Designing a minibinder against Ureaplasma ribulose-phosphate 3-epimerase

Target, ribulose-phosphate 3-epimerase from Ureaplasma: MNKQLVPSLLAFDKKQPYEQLKIFQKHHLQTIHYDVMDLAYVNNTAFETEHLEWLLKNNFLVHIHLMVINPLQKIKQYFKYKPTHISFHFEMNDYQTNLLIIDEIKKHSIFAGIAIHPHLSLNDYAFYLKEVDYITFMSVVPGKGGQLFLEESLLKLQELYDYKIKNNLTFKIEIDGGITLEIIKKINIPIDFFVSGSYLVRNIEKLDQIINAFNQLVN

Starting binder: MLKKLKKKYKKKYKELKEINGKMSEYKEKNGKDGEEYKELAKAYNKAEKDTKKAFRKLQKELAK

Computed backbone of the complex, before any changes:
């Protein structure tokens, strides 16, 4: 029950994701991973707010993953959609600004997290781990290359978990990138949220089978 | 200085993503065996190191 399979909205039908979302909801997959991308020039506010408003009205839980240059500015527009979790990339800000972002998220009763690119090592972000409620651990570089870096991600996940236990830390782990039942079988540490996009959407007709297998693997 | 370091980090990360995409495409069509895949993997490792270096330079400047 603590372990969740989390559909990624990015893989859904852009024009009308709501039929697909209702199918997932019927199967008790009620937490949705929502990606926000900002290359300083992307205007996606109209599309994002429509979907986020619908998710709120239909009792979905939302994890927002902010892939944006200025997270402090950007987070404020999402609070009204009452996400349960917001993670952001810390690399463009200093330590104190990142702590301010974490604190601002927590002040709105939202679980605050940092998101970790595959090129980062534990020492690059470890000093945030006592401040956050969770980590979005990216297990692929965006693109078609997810399988290439799975084994390296498994080693990095083990290092992160060992650090968590050694230091008595309480953050939850969300893994994002190329997640299938085959990948889940290879993960030997406790993961709290398994974000999966195209795998779930492509196999929506077999969702009961996937959920049952998932529950046997993680419970 | 900070603006230039941010731009460099973004540039290095973009280059890393492009090489990763090429590796994935090649592997999907041809597998992991062969000289071309080995050269892409070498380029990926260099791009990853460059991205880490740019990140650490940026973070050092931010810590001032």
């Amino acid at each position: 029950m603590n372990k969740q399979l989390v559909p990624s909205l990015l893989a859904f039908d852009k024009k009308q994701p709501y039929e697909q979302l209702k199918i997932f909801q019927k199967h008790h997959l009620q937490t949705i991973h929502y990606d926000v991308m900002d290359l300083a020039y992307v205007n996606n506010t109209a599309f994002e707010t429509e979907h986020l408003e619908w998710l709120l009205k239909n009792n979905f839980l939302v994890h927002i993953h902010l892939m944006v240059i200025n997270p402090l500015q950007k987070i404020k527009q999402y609070f009204k959609y009452k996400p349960t979790h917001i993670s952001f990339h810390f690399e463009m800000n200093d330590y104190q600004t990142n702590l301010l972002i974490i604190d601002e998220i927590k002040k709105h009763s939202i679980f605050a997290g940092i998101a970790i690119h595959p090129h980062l090592s534990l020492n690059d972000y470890a000093f945030y781990l006592k401040e956050v409620d969770y980590i979005t651990f990216m297990s692929v570089v965006p693109g078609k290359g997810g399988q290439l870096f799975l084994e390296e991600s498994l080693l990095k996940l083990q290092e992160l978990y060992d650090y968590k236990i050694k230091n008595n830390l309480t953050f939850k782990i969300e893994i994002d990138g190329g997640i299938t039942l085959e990948i889940i079988k290879k993960i030997n540490i406790p993961i709290d949220f398994f974000v999966s996009g195209s795998y779930l959407v492509r196999n929506i007709e077999k969702l009961d089978q996937i959920i049952n297998a998932f529950n046997q693997l993680v419970n | 200085m900070l603006k230039k370091l941010k731009k460099k980090y973004k540039k290095k990360y973009k280059e890393l993503k492009e090489i990763n995409g090429k590796m994935s495409e090649y592997k999907e069509k041809n597998g992991k065996d062969g000289e071309e895949y080995k050269e892409l993997a070498k380029a990926y490792n260099k791009a990853e190191k460059d991205t880490k270096k740019a990140f650490r330079k940026l973070q050092k400047e931010l810590a001032k």

All structures and binding effects here are computed, not measured.

1. The starting binder is the first incumbent. Its T51, on helix 2, rests against target H119. What does T51A do? Prediction: binding is far weaker, and the mutant cannot be placed reliably on the target. Alanine lacks threonine's methyl and hydroxyl, so it probably leaves too little support for the histidine ring.

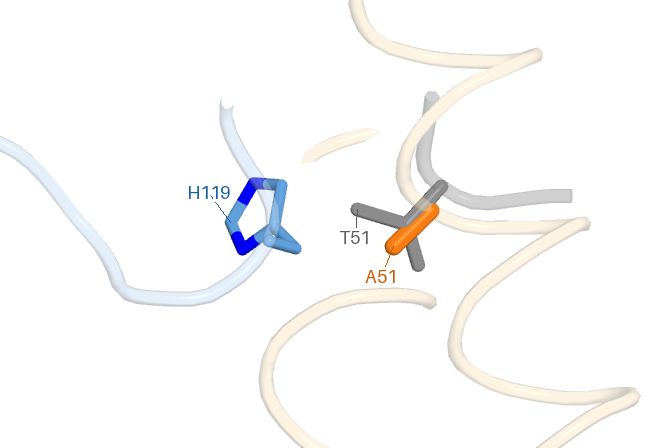
T51A beside target H119, with the old side chain gray, the new one orange and the target blue. Only one of the repeated predictions is pictured each time, with dashes for its possible hydrogen bonds; the discussion ignores those that don't recur across predictions.

2. Binder K7, on helix 1, makes no lasting contact with the target. How does K7N fare? Prediction: the mutant ranks about level and is not kept. Asparagine also stays clear of the target, which likely explains the tolerance.

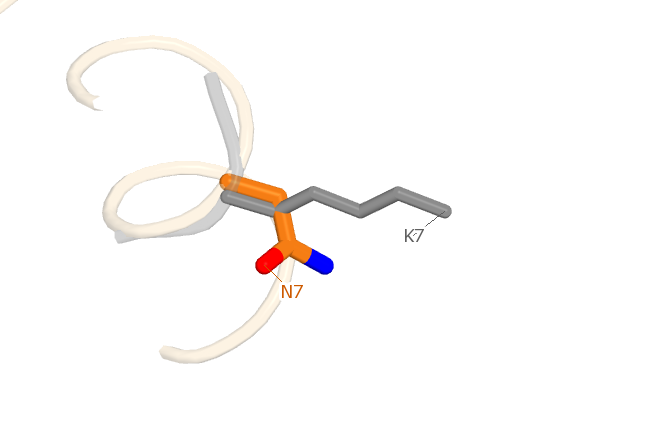
K7N, with no target residue near enough to draw.

3. Binder K6 touches target M92 and hydrogen-bonds to its backbone. Y9 touches target E91 and M92 and bonds to H119, while F55 lies against target F90, E91, L120 and D124. What follows from K6M+Y9R+F55I? Prediction: the calculation strongly disfavors it and finds no dependable complex. Losing two aromatic rings may undo the packing, but no single mutation can be blamed.

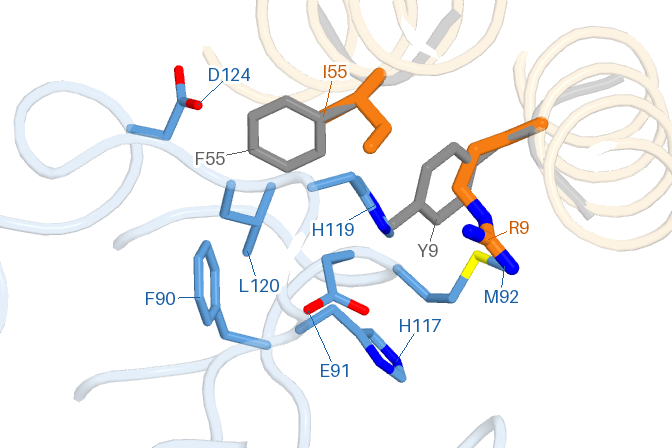
Y9R and F55I on the incumbent's pose, near target F90, E91, M92, H119, L120 and D124.

4. Binder S24 has no stable contact, Q59 hydrogen-bonds to the backbone of target E91, and L62 leans on target N93 and D94. Where does S24G+Q59K+L62Q rank? Prediction: lower. K59 bonds to the target backbone at F90, E91 and N93, and Q62 at M92, but the binder shifts and its K17 leaves target V141. The new bonds may not repay that movement, and glycine may loosen helix 1.

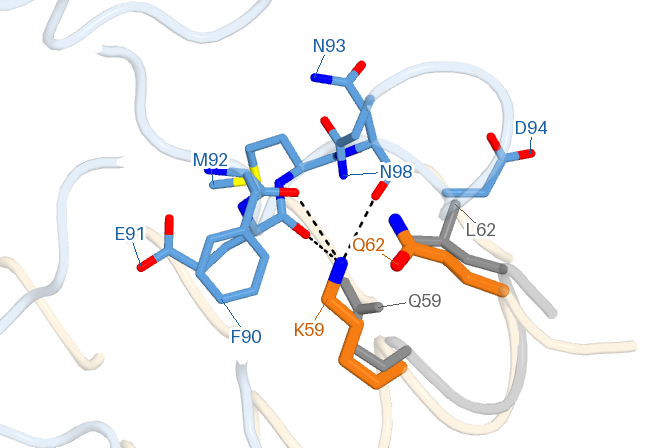
Q59K and L62Q near target F90, E91, M92, N93 and D94.

5. Binder Y9 engages target E91, M92 and H119, and E25 grazes target K144. E48 touches target H119 but sits near the like-charged E152. What is the effect of Y9R+E25R+E48A? Prediction: the mutant binds far worse, with no trustworthy placement. Any relief of repulsion seems outweighed. Y9R, shared with mutant 3, is a suspect but is never tested alone.

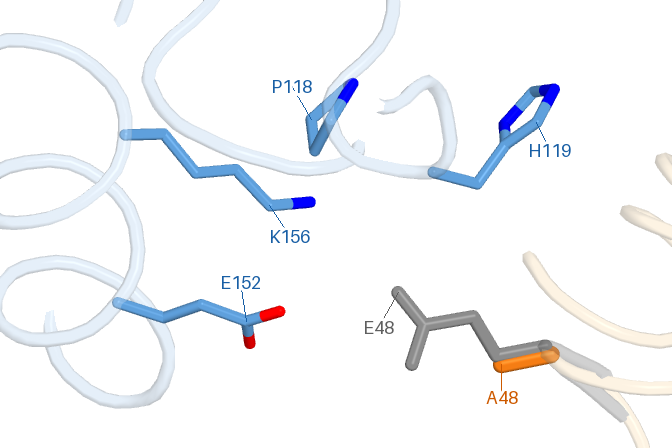
E48A on the incumbent's pose, near target P118, H119, E152 and K156.

6. Binder L62, near the end of helix 2, contacts target N93 and D94. How does L62I compare? Prediction: it ranks far lower, and its position on the target is uncertain. Isoleucine has leucine's size but branches closer to the backbone, so shape probably matters here as well as hydrophobicity.

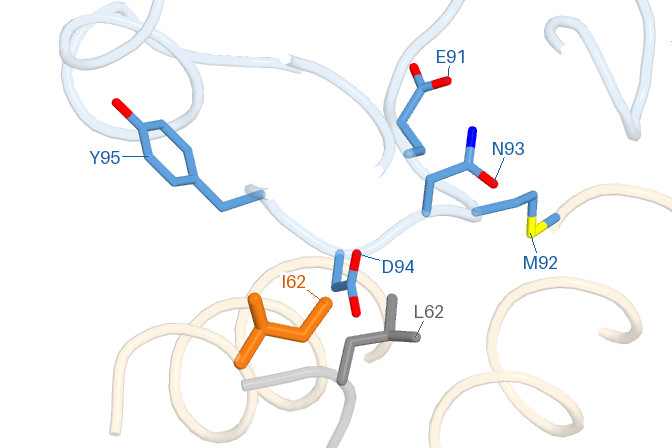
L62I near target M92, N93 and D94.

7. The ring of binder F55 sits among target F90, E91, L120 and D124. What happens with F55Y? Prediction: binding is far weaker, and no reliable complex emerges. The only addition is a hydroxyl, which may lack room or a hydrogen-bond partner in this site.

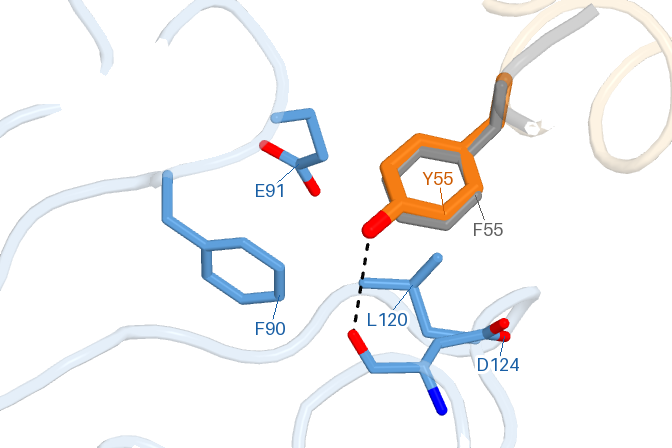
F55Y among target F90, E91, L120 and D124.

8. Binder N20 touches target V141, K27 skims target L148, and Y37 has no regular target contact. How does N20F+K27E+Y37F fare? Prediction: it is strongly favored and becomes the incumbent. F20 spreads over target V140, V141, Q147 and L150, E27 meets L148, and F37 stays out of contact. Binder S24 also bonds to the backbone of target L148. Covering this largely hydrophobic loop with a ring is a plausible cause, though N20F is not isolated.

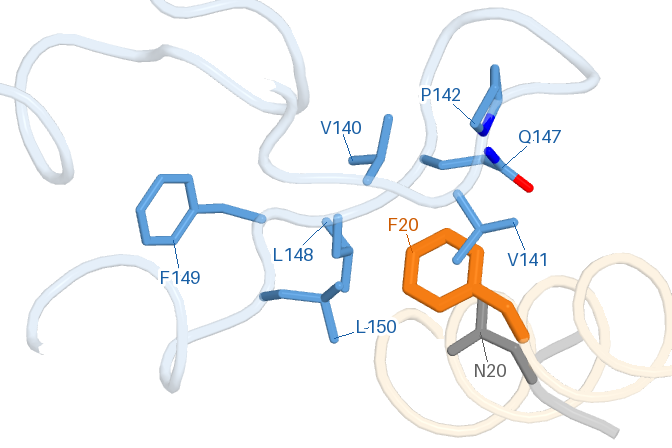
N20F near target V140, V141, Q147, L148 and L150.

9. Binder G21, on helix 1, only brushes target Q147. What does G21D do? Prediction: the mutant binds better and is the new incumbent. D21 makes just glancing contact with target K144 and Q147, but binder K17 gains bonds to the backbone of target V141 and P142. The benefit may be indirect, from a steadier helix or attraction to K144.

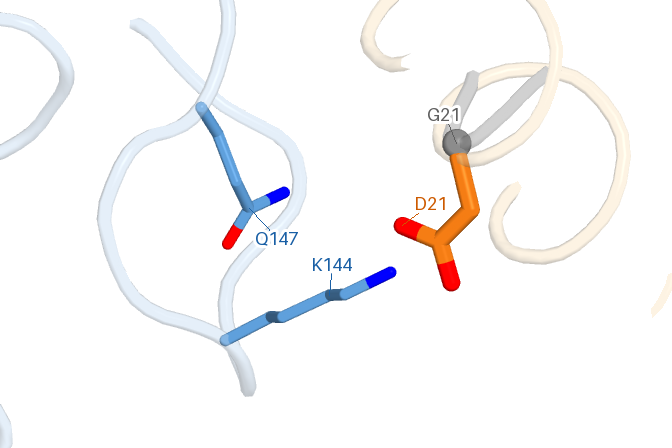
G21D near target K144 and Q147.

10. Binder F20 covers target V140, V141, Q147, L148 and L150. D21 lightly meets target K144 and Q147, as L58 does target E91 and M92. Where does F20L+D21Q+L58N rank? Prediction: far lower, without a credible bound structure. Reduced hydrophobic cover and a lost negative charge could both contribute.

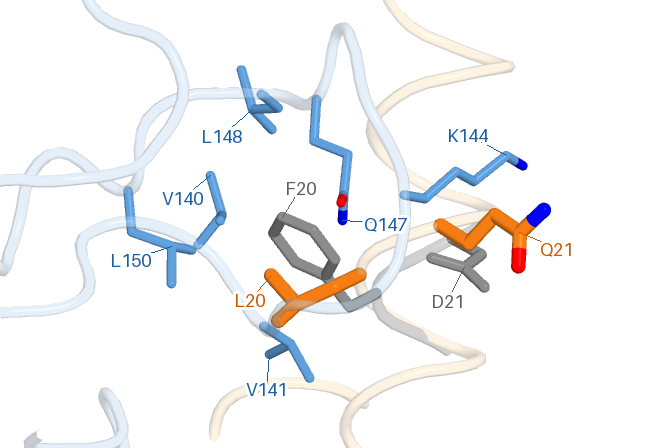
F20L and D21Q on the incumbent's pose, near target V140, V141, K144, Q147, L148 and L150.

11. Binder Y13 lies against target H117, H119 and V141. What comes of Y13M? Prediction: binding is essentially unchanged, so the incumbent stays. M13 keeps only the H119 contact, while binder Y9 gains a bond to target E91 and binder E48 a salt bridge to target K156. An aromatic ring seems dispensable at position 13.

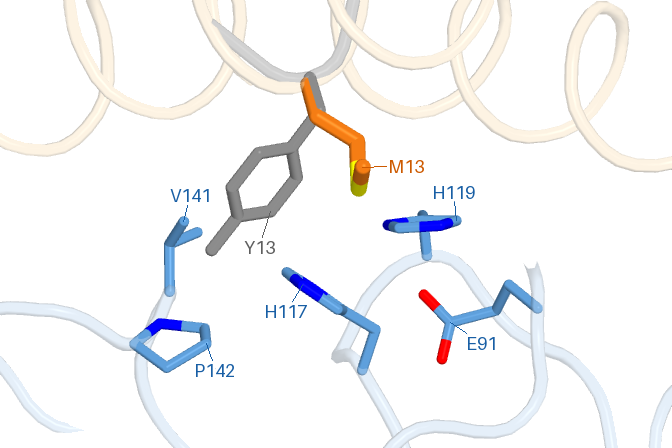
Y13M near target H117, H119 and V141.

12. Binder L16 contacts target H119 and V141. How does L16Q compare? Prediction: the mutant binds far worse. Q16 hardly reaches H119, the binder moves, and its Y13 and K17 lose interactions with target V141. A polar amide is probably a poor substitute for leucine against valine.

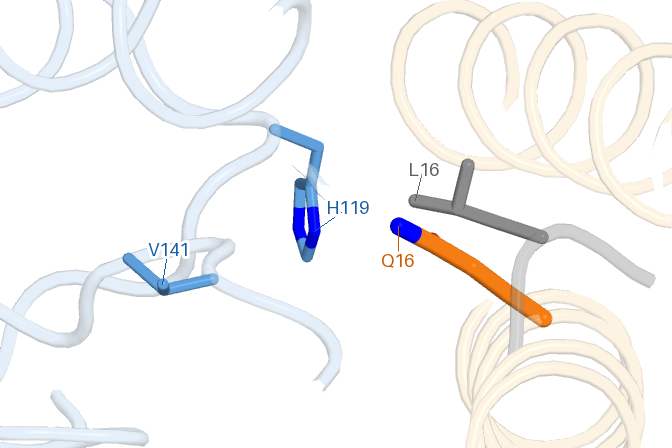
L16Q beside target H119 and V141.

13. Binder Y13 touches target H117, H119 and V141, N45 has no persistent contact, and K52 hydrogen-bonds to target S121. What follows from Y13I+N45K+K52H? Prediction: the calculation favors it, and it takes over as incumbent. I13 rests on target H117, K45 forms a salt bridge with E152, and H52 touches H119 and bonds to D124. Better pairing with the target's acidic residues may explain the gain, though the mutations arrive together.

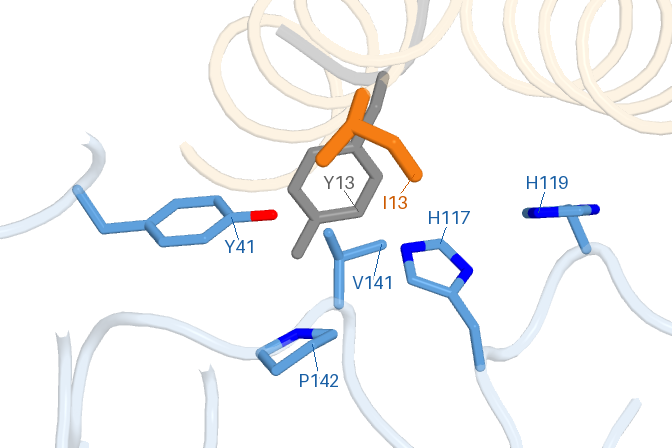
Y13I near target H117, H119 and V141.

14. Binder S24 bonds to target Q147 and the L148 backbone, and Y44 lies on target V141 and L150. E48 touches target H119 and pairs with K156, close to E152. What is the effect of S24A+Y44F+E48Q? Prediction: the rank barely moves, and the incumbent remains. A24 touches target G146, F44 keeps the tyrosine's contacts, and Q48 bonds to E152 and the P118 backbone. Polar gains and losses may cancel.

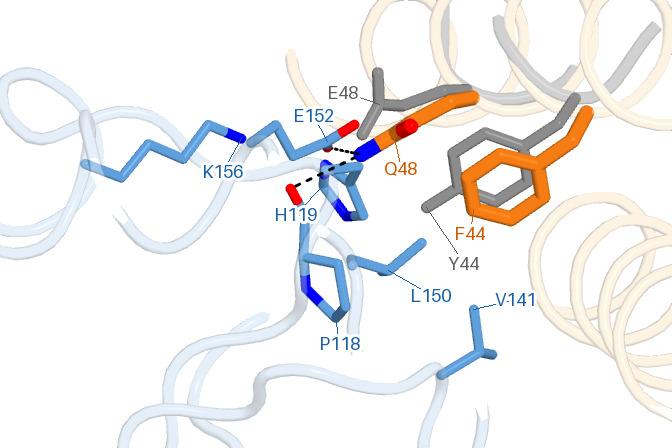
E48Q and Y44F near target P118, H119, V141, L150, E152 and K156.

15. Binder E25 now forms a salt bridge with target K144, H52 engages target H119 and D124, and L58 touches target M92. How does E25Q+H52E+L58Y fare? Prediction: it is heavily disfavored, with no dependable placement. It removes a charge pair, puts an acid near target D124 and adds bulk by M92, any of which could be costly.

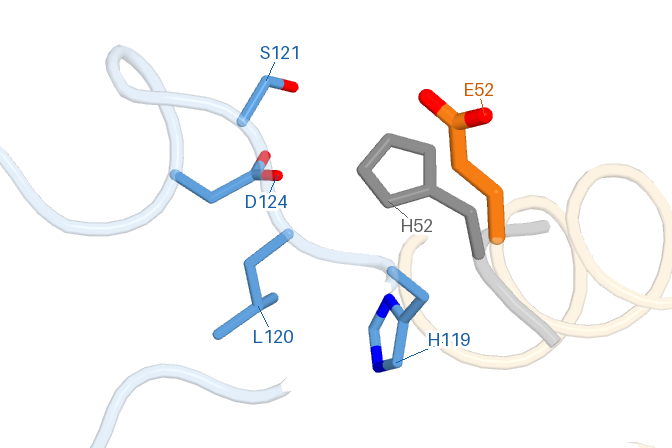
H52E on the incumbent's pose, near target H119, L120, S121 and D124.

16. Binder K45 pairs with target E152. What does K45I do? Prediction: binding is weaker. I45 touches target F149 instead, the binder shifts, and its L16 and K17 come off target V141. This single mutation suggests that the salt bridge helps hold the binder in place.

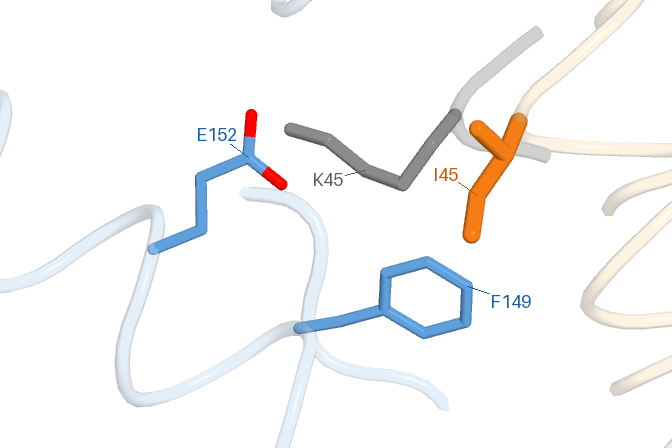
K45I near target F149 and E152.

17. Binder R56 began in a salt bridge with target D124 but has no steady partner in the incumbent. Where does R56K rank? Prediction: about the same, and it is not kept. K56 does form a salt bridge with D124, so the contacts do not explain the tie.

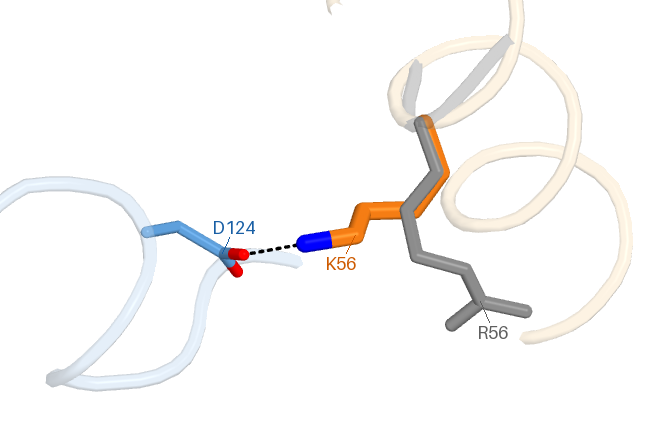
R56K beside target D124.

The best design is mutant 13, carrying Y13I+N20F+G21D+K27E+Y37F+N45K+K52H. It is predicted to bind far better than the starting binder, with a confidently modelled interface.

Final binder: MLKKLKKKYKKKIKELKEIFDKMSEYEEKNGKDGEEFKELAKAYKKAEKDTHKAFRKLQKELAK

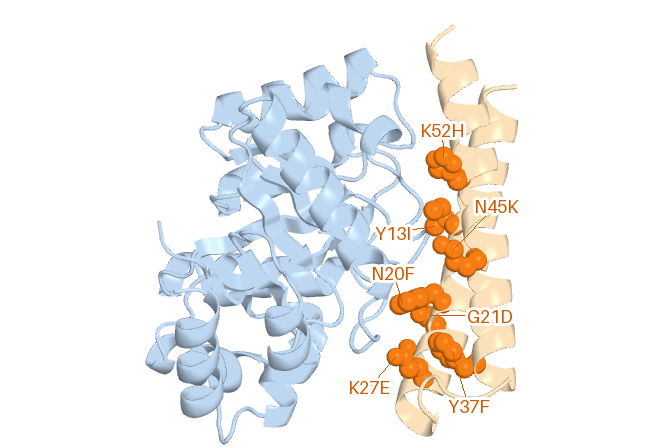
The final complex, with the target pale blue, the binder pale orange and side chains that differ from the start as orange spheres.

The predictions favor a binder that spans three regions of this target. At target F90 to D94, they favor closely fitted hydrophobic side chains, binder F55 and L62, with K6, Y9, L58 and Q59 alongside. Around target H119, they favor keeping binder T51, while position 13 accepts nonaromatic hydrophobic residues. On the target loop from V140 to L150, they favor leucine at binder position 16 and aspartate over glycine at 21. Phenylalanine at 20 also appears helpful, though it is only tested with other mutations.

Among the polar contacts, the predictions favor binder K45 opposite target E152. Binder H52 by target D124 and binder E25 by target K144 look well matched, on less direct evidence. They disfavor shrinking position 51, adding a hydroxyl at 55, using isoleucine at 62, making 16 polar, and trading the charge at 45 for a hydrophobic contact. An extra hydrogen bond or salt bridge does not by itself ensure stronger predicted binding.